Biochemist: The target is a ribbon-helix-helix protein of the CopG family, from Rhodobacterales.

Target sequence: MDMTEITLKLPSAMLDALRRVAAEDDVTPGQLVREAIERDLRRRATAKTPVRADERLVAPLRALLAGDFAYARTWQDLQARLCAKGYRLAESGGGLVLISHPDGNRICKGSELGHSYSALLRKFRQPFPGHSRAWLLRVHANPH

Starting minibinder: MSAYEFFMELFRELRRIAREGKRQGKSEAEIAREFRRAWRRKSREFGGMPFNATDEDLLAMVRAFLAQ

Structure prediction before any mutation:
């Protein structure tokens, strides 16, 4: 195995946590980091199958849900309408995904339905409930 | 069967119904009624999952499938 050395700066709290977990698992911190990176890269590689999505699936779904997105007046109203049809919105990577409800399997991105998070945020003028990116309202309110 | 697999199978069946209905000269309303029957039947097989799509929703889906 060919190994290359790199240097990373980490927050001290993260480094402390890394060392504790590595000790608990009886591995080196380096091994823990390598395994975490490999898992994330593998996950990204398999997630790259976006070319399989699926306008044959997404277009009918867009039609089914169009009224719910158009007429909902709040995030809570939208979520209730979607849940009544077996769907739910959830946070993913700074945006929203549609998932099956109640089993939680990812179906597609909100943007693939024609409803980006930024557009919905503009419509409802409130962040998605529980979204960690509440600062998006400030960026949106300061157009470029 | 997961809810994801349920919708995948359902939409495959609905596409078939739309194509056949168009070939037979059925109206969009007739096809939408067939959509509701197929959806209800499939929902029973899945364990009675709620079905709250309106007639307007079903007509929109019929039009989407026929446009493909």
């Amino acid at each position: 195995m060919d190994m290359t050395e790199i240097t990373l700066k980490l927050p001290s709290a993260m480094l402390d946590a890394l060392r504790r977990v590595a000790a608990e698992d009886d591995v080196t911190p380096g091994q823990l980091v390598r395994e975490a990176i490999e898992r994330d890269l593998r996950r990204r590689a398999t997630a790259k199958t976006p070319v399989r999505a699926d306008e044959r699936l997404v277009a009918p779904l867009r039609a089914l849900l169009a009224g719910d997105f158009a007429y909902a007046r709040t995030w809570q109203d939208l979520q209730a309408r979607l849940c009544a049809k077996g769907y739910r919105l959830a946070e993913s990577g700074g945006g929203l995904v549609l998932i099956s409800h109640p089993d939680g399997n990812r179906i597609c991105k909100g943007s693939e339905l024609g409803h980006s998070y930024s557009a919905l945020l503009r419509k409802f003028r409130q962040p998605f409930p529980g979204h960690s990116r509440a600062w998006l309202l400030r960026v949106h309110a300061n157009p470029h | 069967m997961s809810a994801y697999e349920f919708f995948m199978e359902l939409f495959r069946e609905l596409r078939r119904i739309a194509r056949e209905g168009k070939r037979q000269g059925k109206s969009e309303a007739e096809i939408a009624r067939e959509f509701r029957r197929a959806w209800r039947r499939k929902s029973r097989e899945f364990g009675g999952m709620p079905f709250n799509a309106t007639d307007e929703d079903l007509l929109a889906m019929v039009r989407a499938f026929l446009a493909q």

Structural biologist: Every structure and binding outcome here is computed, with no affinity measurements behind it.

Biochemist: After Met8Phe/Phe11Ile/Asp57Glu/Ala60Ser, how well does the binder bind?

Structural biologist: Probably less well than before. In helix 1, Phe8 keeps contact with target Leu57, but Ile11 trades target Leu61 for Pro60. In helix 3, Ser60 loosens against target Ala63, and Glu57 keeps the salt bridge to target Lys85 while nearing the like-charged Asp68. Any of these could contribute.

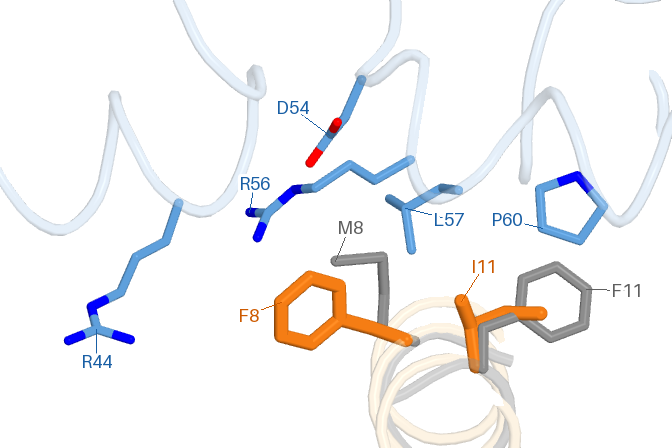
Phe11Ile and Met8Phe near target Leu57 and Pro60, with old side chains gray, new ones orange and target residues blue. Each close-up shows one of several predicted models, with close polar atoms joined by dashes; only those that persist from model to model count as bonds in the text.

Biochemist: Is Ala3Gly/Phe11Met/Ala29Arg/Arg40Lys an improvement or a regression?

Structural biologist: A predicted regression. Gly3, in helix 1, gains a backbone hydrogen bond to target Asp103, and helix 2 positions 29 and 40 make no lasting contact. Met11 holds target Leu57 but loses Leu61, so a flexible chain may fill that hydrophobic patch less well than a ring.

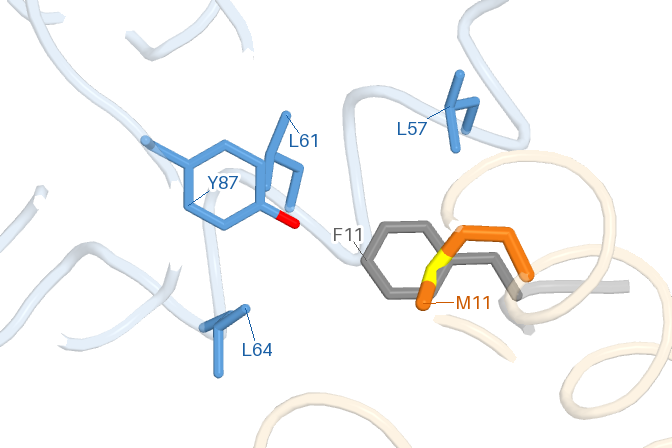
Phe11Met beside target Leu57 and Leu61.

Biochemist: Tyr4Leu/Phe7Val: keep or toss?

Structural biologist: Toss; predicted binding worsens. In helix 1, Tyr4 rests against target Ile107, and Phe7 against Gly86 and Tyr87. Smaller aliphatic side chains may not cover those surfaces, but the variant's placement is too uncertain to tell.

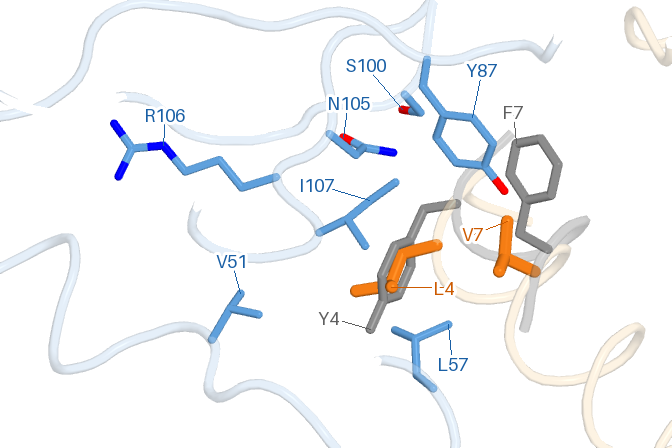
Tyr4Leu and Phe7Val near target Tyr87 and Ile107.

Biochemist: How does Phe7Arg/Ala53Phe/Met61Gln/Gln68Leu fare?

Structural biologist: Probably far less well, and again the docking is unreliable. Ala53 and Gln68, both in loops, only graze the target. Phe7 and helix 3's Met61, which meets target Pro60 and Leu64, make nonpolar contacts that charged or polar replacements plausibly spoil.

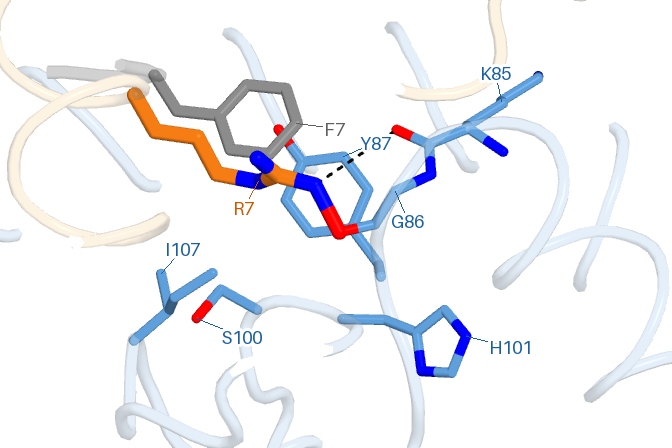
Phe7Arg near target Gly86 and Tyr87.

Biochemist: Is Ala3Gly/Phe6Trp/Met8Val/Phe51Asn a step forward or back?

Structural biologist: A large predicted improvement, so it becomes the baseline. Where Ala3 only brushes the target, Gly3 makes backbone hydrogen bonds to its Asp103 and Asn105, perhaps because losing the methyl allows a closer approach. Val8 keeps target Leu57, Trp6 in helix 1 has no stable contact, and loop residue Asn51 skims target Ala84. Binder Phe7 also gains target Leu57 and Leu61, and binder Pro50 gains Gly86. No single substitution can take the credit.

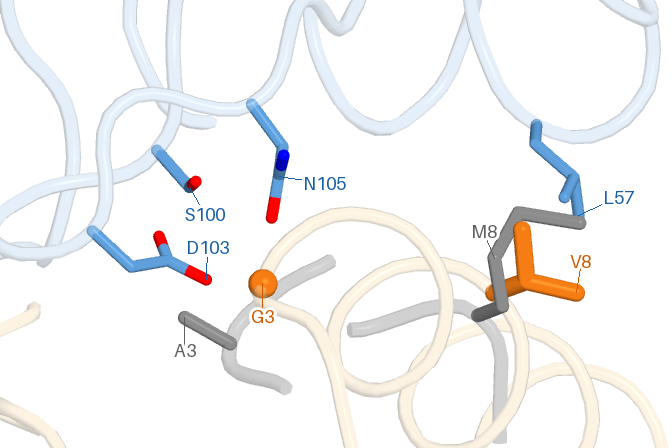
Ala3Gly and Met8Val with target Leu57, Asp103 and Asn105.

Biochemist: Keep or toss Tyr4Arg/Phe11Met?

Structural biologist: Toss; predicted binding falls sharply. Arg4 replaces ring packing against target Ile107 with a hydrogen bond to its backbone, and Met11 loses target Pro60 and Leu61. The bonds from Gly3 to target Asn105 and Asn52 to target Ala84 also go. The new polar contact apparently cannot compensate.

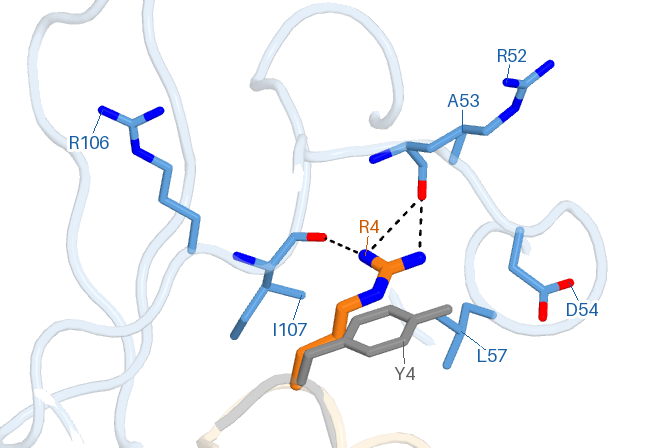
Tyr4Arg beside target Ile107, with the old binder overlaid on the new pose.

Biochemist: After Phe65His/Gln68Arg, how well does it bind?

Structural biologist: Probably much less well. In helix 3, the more polar His65 hardly reaches target Pro60, which Phe65 covers. At the C-terminus, the baseline's Gln68 lies against target Arg56 and hydrogen-bonds to its backbone. Arg68 does neither, possibly through charge repulsion.

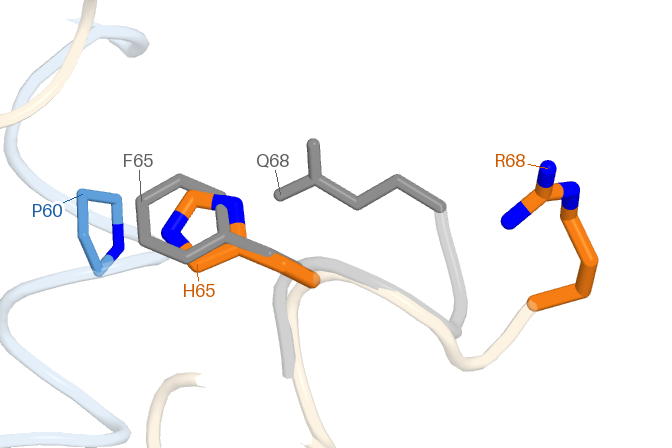
Gln68Arg and Phe65His with target Pro60, the old binder overlaid on the new pose.

Biochemist: Does Gly3Ala/Val8Arg improve on the baseline or regress?

Structural biologist: Neither; it is predicted to perform on par, and the baseline stays. Ala3 loses the bonds to target Asp103 and Asn105, and Arg8 leaves target Leu57. New contacts from binder Ser2 and Tyr4 to Asp103 and Asn105 may compensate, so neither Gly3 nor Val8 looks indispensable.

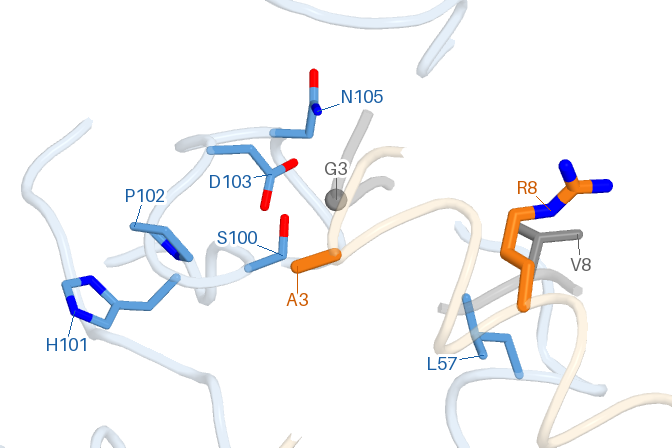
Gly3Ala and Val8Arg near target Leu57, Asp103 and Asn105.

Biochemist: Gly3Ala/Trp6Phe: keep or toss?

Structural biologist: Toss; binding is expected to worsen. Ala3 again loses its backbone bonds, while neither ring at position 6 engages the target. Binder Asn52 also loses its bond to target Ala84. That may matter, but the contacts don't clearly explain the difference from the previous round.

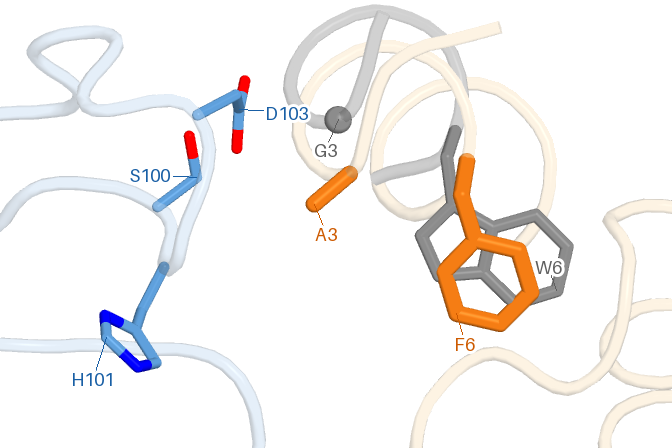
Gly3Ala and Trp6Phe with target Ser100, His101 and Asp103, the old binder overlaid on the new pose.

Biochemist: How well does Val8Asn/Asn52Phe/Asp57Gln/Phe65Met bind?

Structural biologist: Probably far less well. Asn8 leaves target Leu57, though Phe52 in the loop still holds target Ala84 and Met65 still meets target Pro60. Gln57 exchanges the salt bridge to target Lys85 for hydrogen bonds to Lys85, Asp68 and the Leu64 backbone. Losing that charge pairing may be part of the cost.

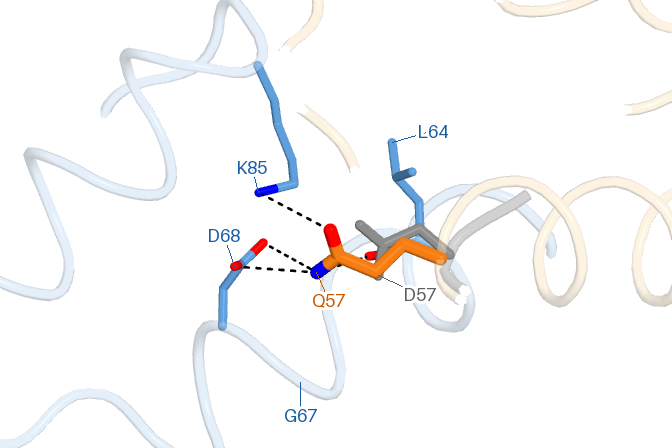
Asp57Gln among target Leu64, Asp68 and Lys85.

Biochemist: Is Tyr4His/Phe7Tyr/Pro50Gln/Met61Phe an improvement or a regression?

Structural biologist: A large predicted regression. His4 comes off target Ile107, and Tyr7 gives up target Leu61 and Tyr87 while gaining Ser100. In the loop, Gln50 keeps target Ala84 but loses Lys85 and Gly86. Phe61 adds target Pro60, seemingly too little to offset the packing lost elsewhere.

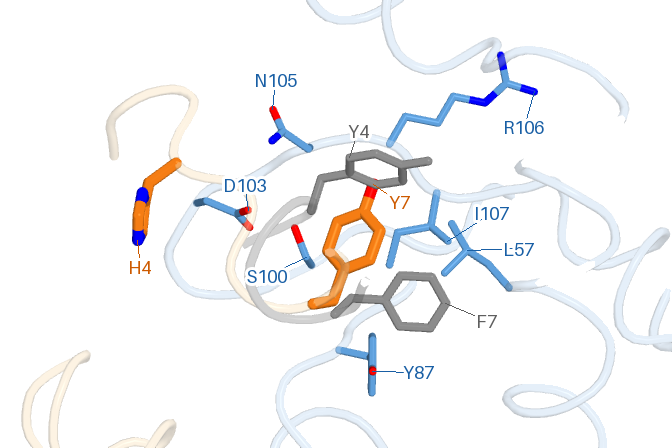
Phe7Tyr and Tyr4His near target Leu57, Tyr87 and Ile107.

Biochemist: Would you keep Val8Leu/Asn52Val?

Structural biologist: Toss it; predicted binding worsens. Leu8, though larger, only grazes target Leu57. Val52 lies against target Ala84 and Lys85 but lacks Asn52's backbone hydrogen bond to Ala84. Phe52 retains that bond, so valine's branching near the backbone may be unsettling the loop.

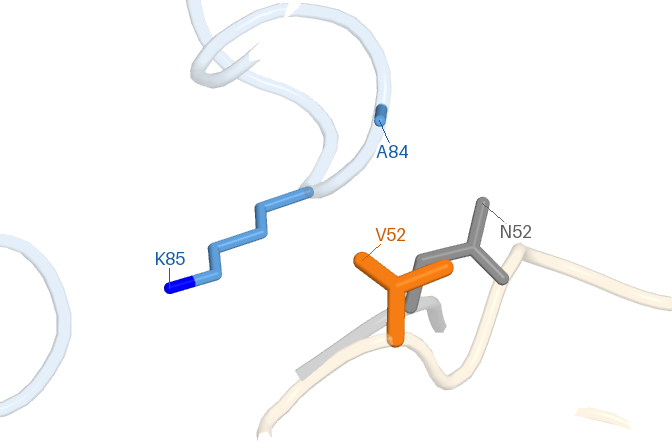
Asn52Val beside target Ala84 and Lys85.

Biochemist: After Val8Trp/Ala60Leu, how is binding?

Structural biologist: Probably weaker. Trp8 extends beyond target Leu57 to Val58, Leu61 and Ile107, even bonding to the Ile107 backbone. But Gly3 loses its hydrogen bonds, Phe7 leaves target Leu57, and Leu60 fits target Ala63 more loosely than alanine does. The added bulk may disturb neighboring contacts.

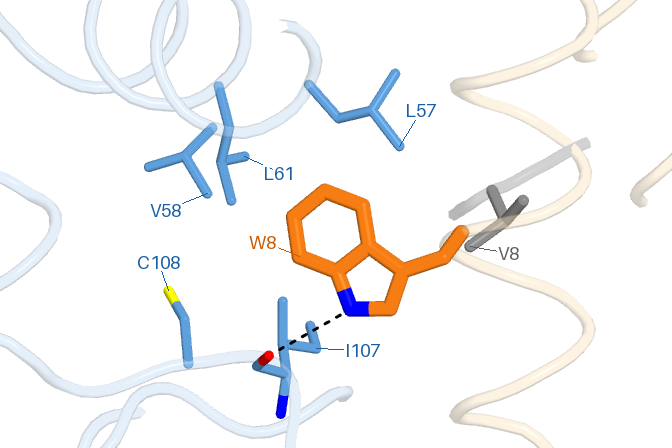
Val8Trp among target Leu57, Val58, Leu61 and Ile107.

Biochemist: Is Phe7Tyr/Pro50Lys a gain or a loss?

Structural biologist: Neither; predicted binding is on par, so the baseline stands. Tyr7 loses target Tyr87 but keeps Leu57, Leu61 and Ile107, adding a hydrogen bond to the Leu57 backbone. Lys50 retains only target Ala84. Tyrosine therefore seems tolerable here, and may not be the main culprit in round 11.

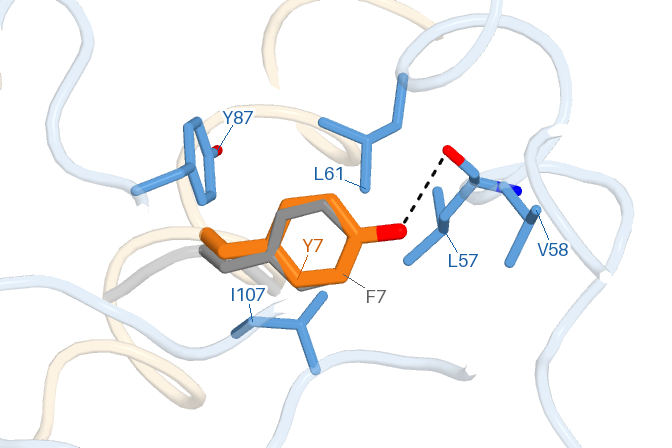
Phe7Tyr with target Leu57, Leu61, Tyr87 and Ile107.

Biochemist: Gly3Leu/Phe65Ile: keep or toss?

Structural biologist: Toss; predicted binding is far worse. Leu3 replaces the backbone bonds to target Asp103 and Asn105 with packing against Asn105 and Ile107, while Ile65 still meets target Pro60. Binder Tyr4, Phe7 and Val8 lose target Ile107, Leu61 and Leu57 respectively, suggesting that leucine pushes helix 1 out of position.

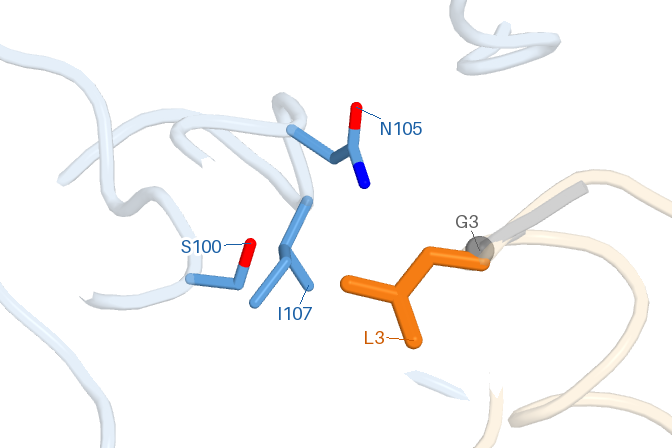
Gly3Leu near target Asn105 and Ile107, with the old binder overlaid on the new pose.

Biochemist: How well does Tyr4Gly/Pro50Arg/Asp57Glu/Ala60Leu bind?

Structural biologist: Probably less well. Gly4 gains a backbone bond to target Ser100 but has no side chain to cover Ile107. Arg50 and Leu60 only skim target Ala84 and Ala63, where the original residues fit closely. Glu57 again pairs with target Lys85 while approaching Asp68. The cost may be spread across several sites.

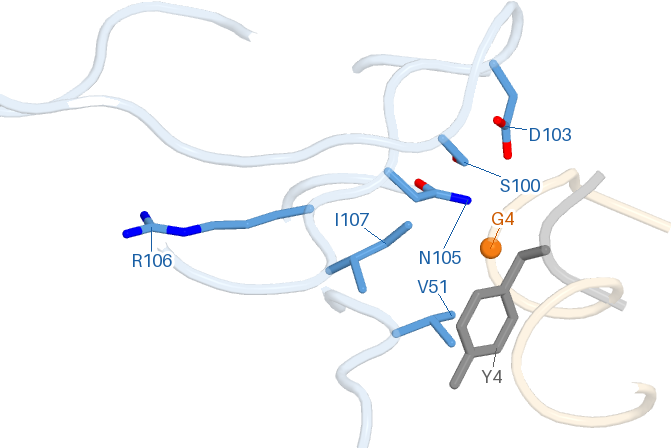
Tyr4Gly near target Ser100 and Ile107.

Biochemist: Is Phe11Met/Lys22Arg/Asp57Glu/Phe65Trp an improvement or a regression?

Structural biologist: A large predicted regression, with no trustworthy binding geometry. Lys22, in helix 1, has no contact to lose. The other substitutions disturb the binder's hold on target Leu57, Pro60, Leu61 and Lys85 all at once, so I can't apportion blame.

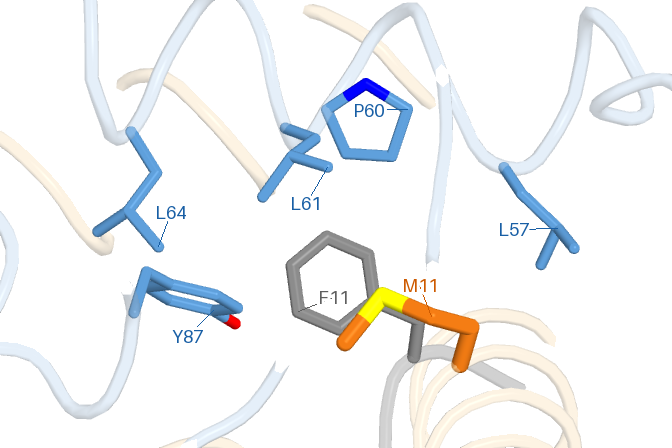
Phe11Met near target Leu57, Pro60 and Leu61.

Biochemist: Keep or toss Leu14Gln/Phe35Leu?

Structural biologist: Keep; predicted binding improves, and this becomes the baseline. Neither position 14 in helix 1 nor 35 in helix 2 engages the target, before or after. Binder Arg15 gains contact with target Arg56 and Trp39 with target Lys85, while Asp57 leaves target Leu64 and nears Asp68. The helices may settle differently, but the contacts don't establish why that helps.

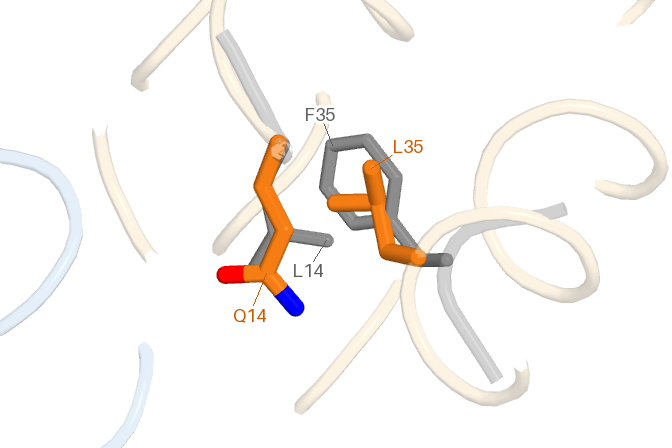
Leu14Gln and Phe35Leu, with no target residue close enough to draw.

Biochemist: After Phe11Met/Ala53Val, how well does it bind?

Structural biologist: Probably far less well. Val53, like alanine, only brushes target Leu64 and Lys85. Met11 keeps target Leu57 and Pro60 but again misses Leu61. The contacts from Gly3 to target Asn105, Trp39 to Lys85 and Pro50 to Ala84 also vanish. Phenylalanine's ring may help seat the whole interface.

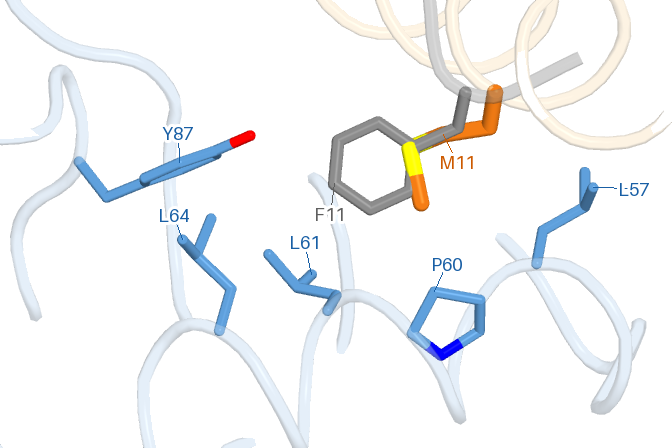
Phe11Met with target Leu57, Pro60 and Leu61.

Biochemist: Which design comes out best overall?

Structural biologist: The one from round 18, carrying Ala3Gly/Phe6Trp/Met8Val/Leu14Gln/Phe35Leu/Phe51Asn. It is predicted to bind far better than the starting design, with a confidently modelled interface.

Final sequence: MSGYEWFVELFREQRRIAREGKRQGKSEAEIARELRRAWRRKSREFGGMPNNATDEDLLAMVRAFLAQ

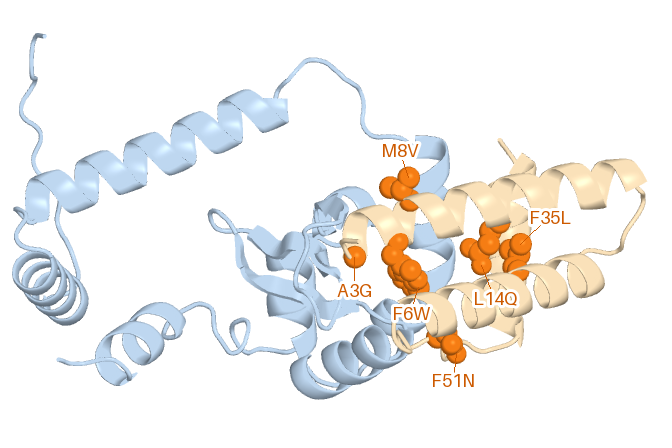
The final complex, with the target pale blue, the binder pale orange and side chains that differ from the start as orange spheres.

Biochemist: What does this target want from a binder?

Structural biologist: The predictions favor aromatic cover for its hydrophobic surface: binder Phe11 across target Leu57, Pro60 and Leu61, Tyr4 against Ile107, Phe65 against Pro60, and phenylalanine or perhaps tyrosine at 7. Every variant replacing Tyr4, Phe11 or Phe65 is predicted to bind worse, though none changes them alone. Binder Trp39 and Met61 add nonpolar contact with target Leu64.

Small residues are favored at binder positions 3 and 60, with Gly3 bonding to target Asp103 and Asn105, and Ala60 meeting target Ala63. Valine suits position 8, although one variant tolerates arginine. The favored polar contacts are binder Asp57 with target Lys85, binder Gln68 with the Arg56 backbone, and the binder's Asn51 and Asn52 backbone with target Ala84.

The predictions argue against bulk at positions 3 and 60, against tryptophan at 8, and against giving up aromatic packing or the salt bridge simply to gain hydrogen bonds.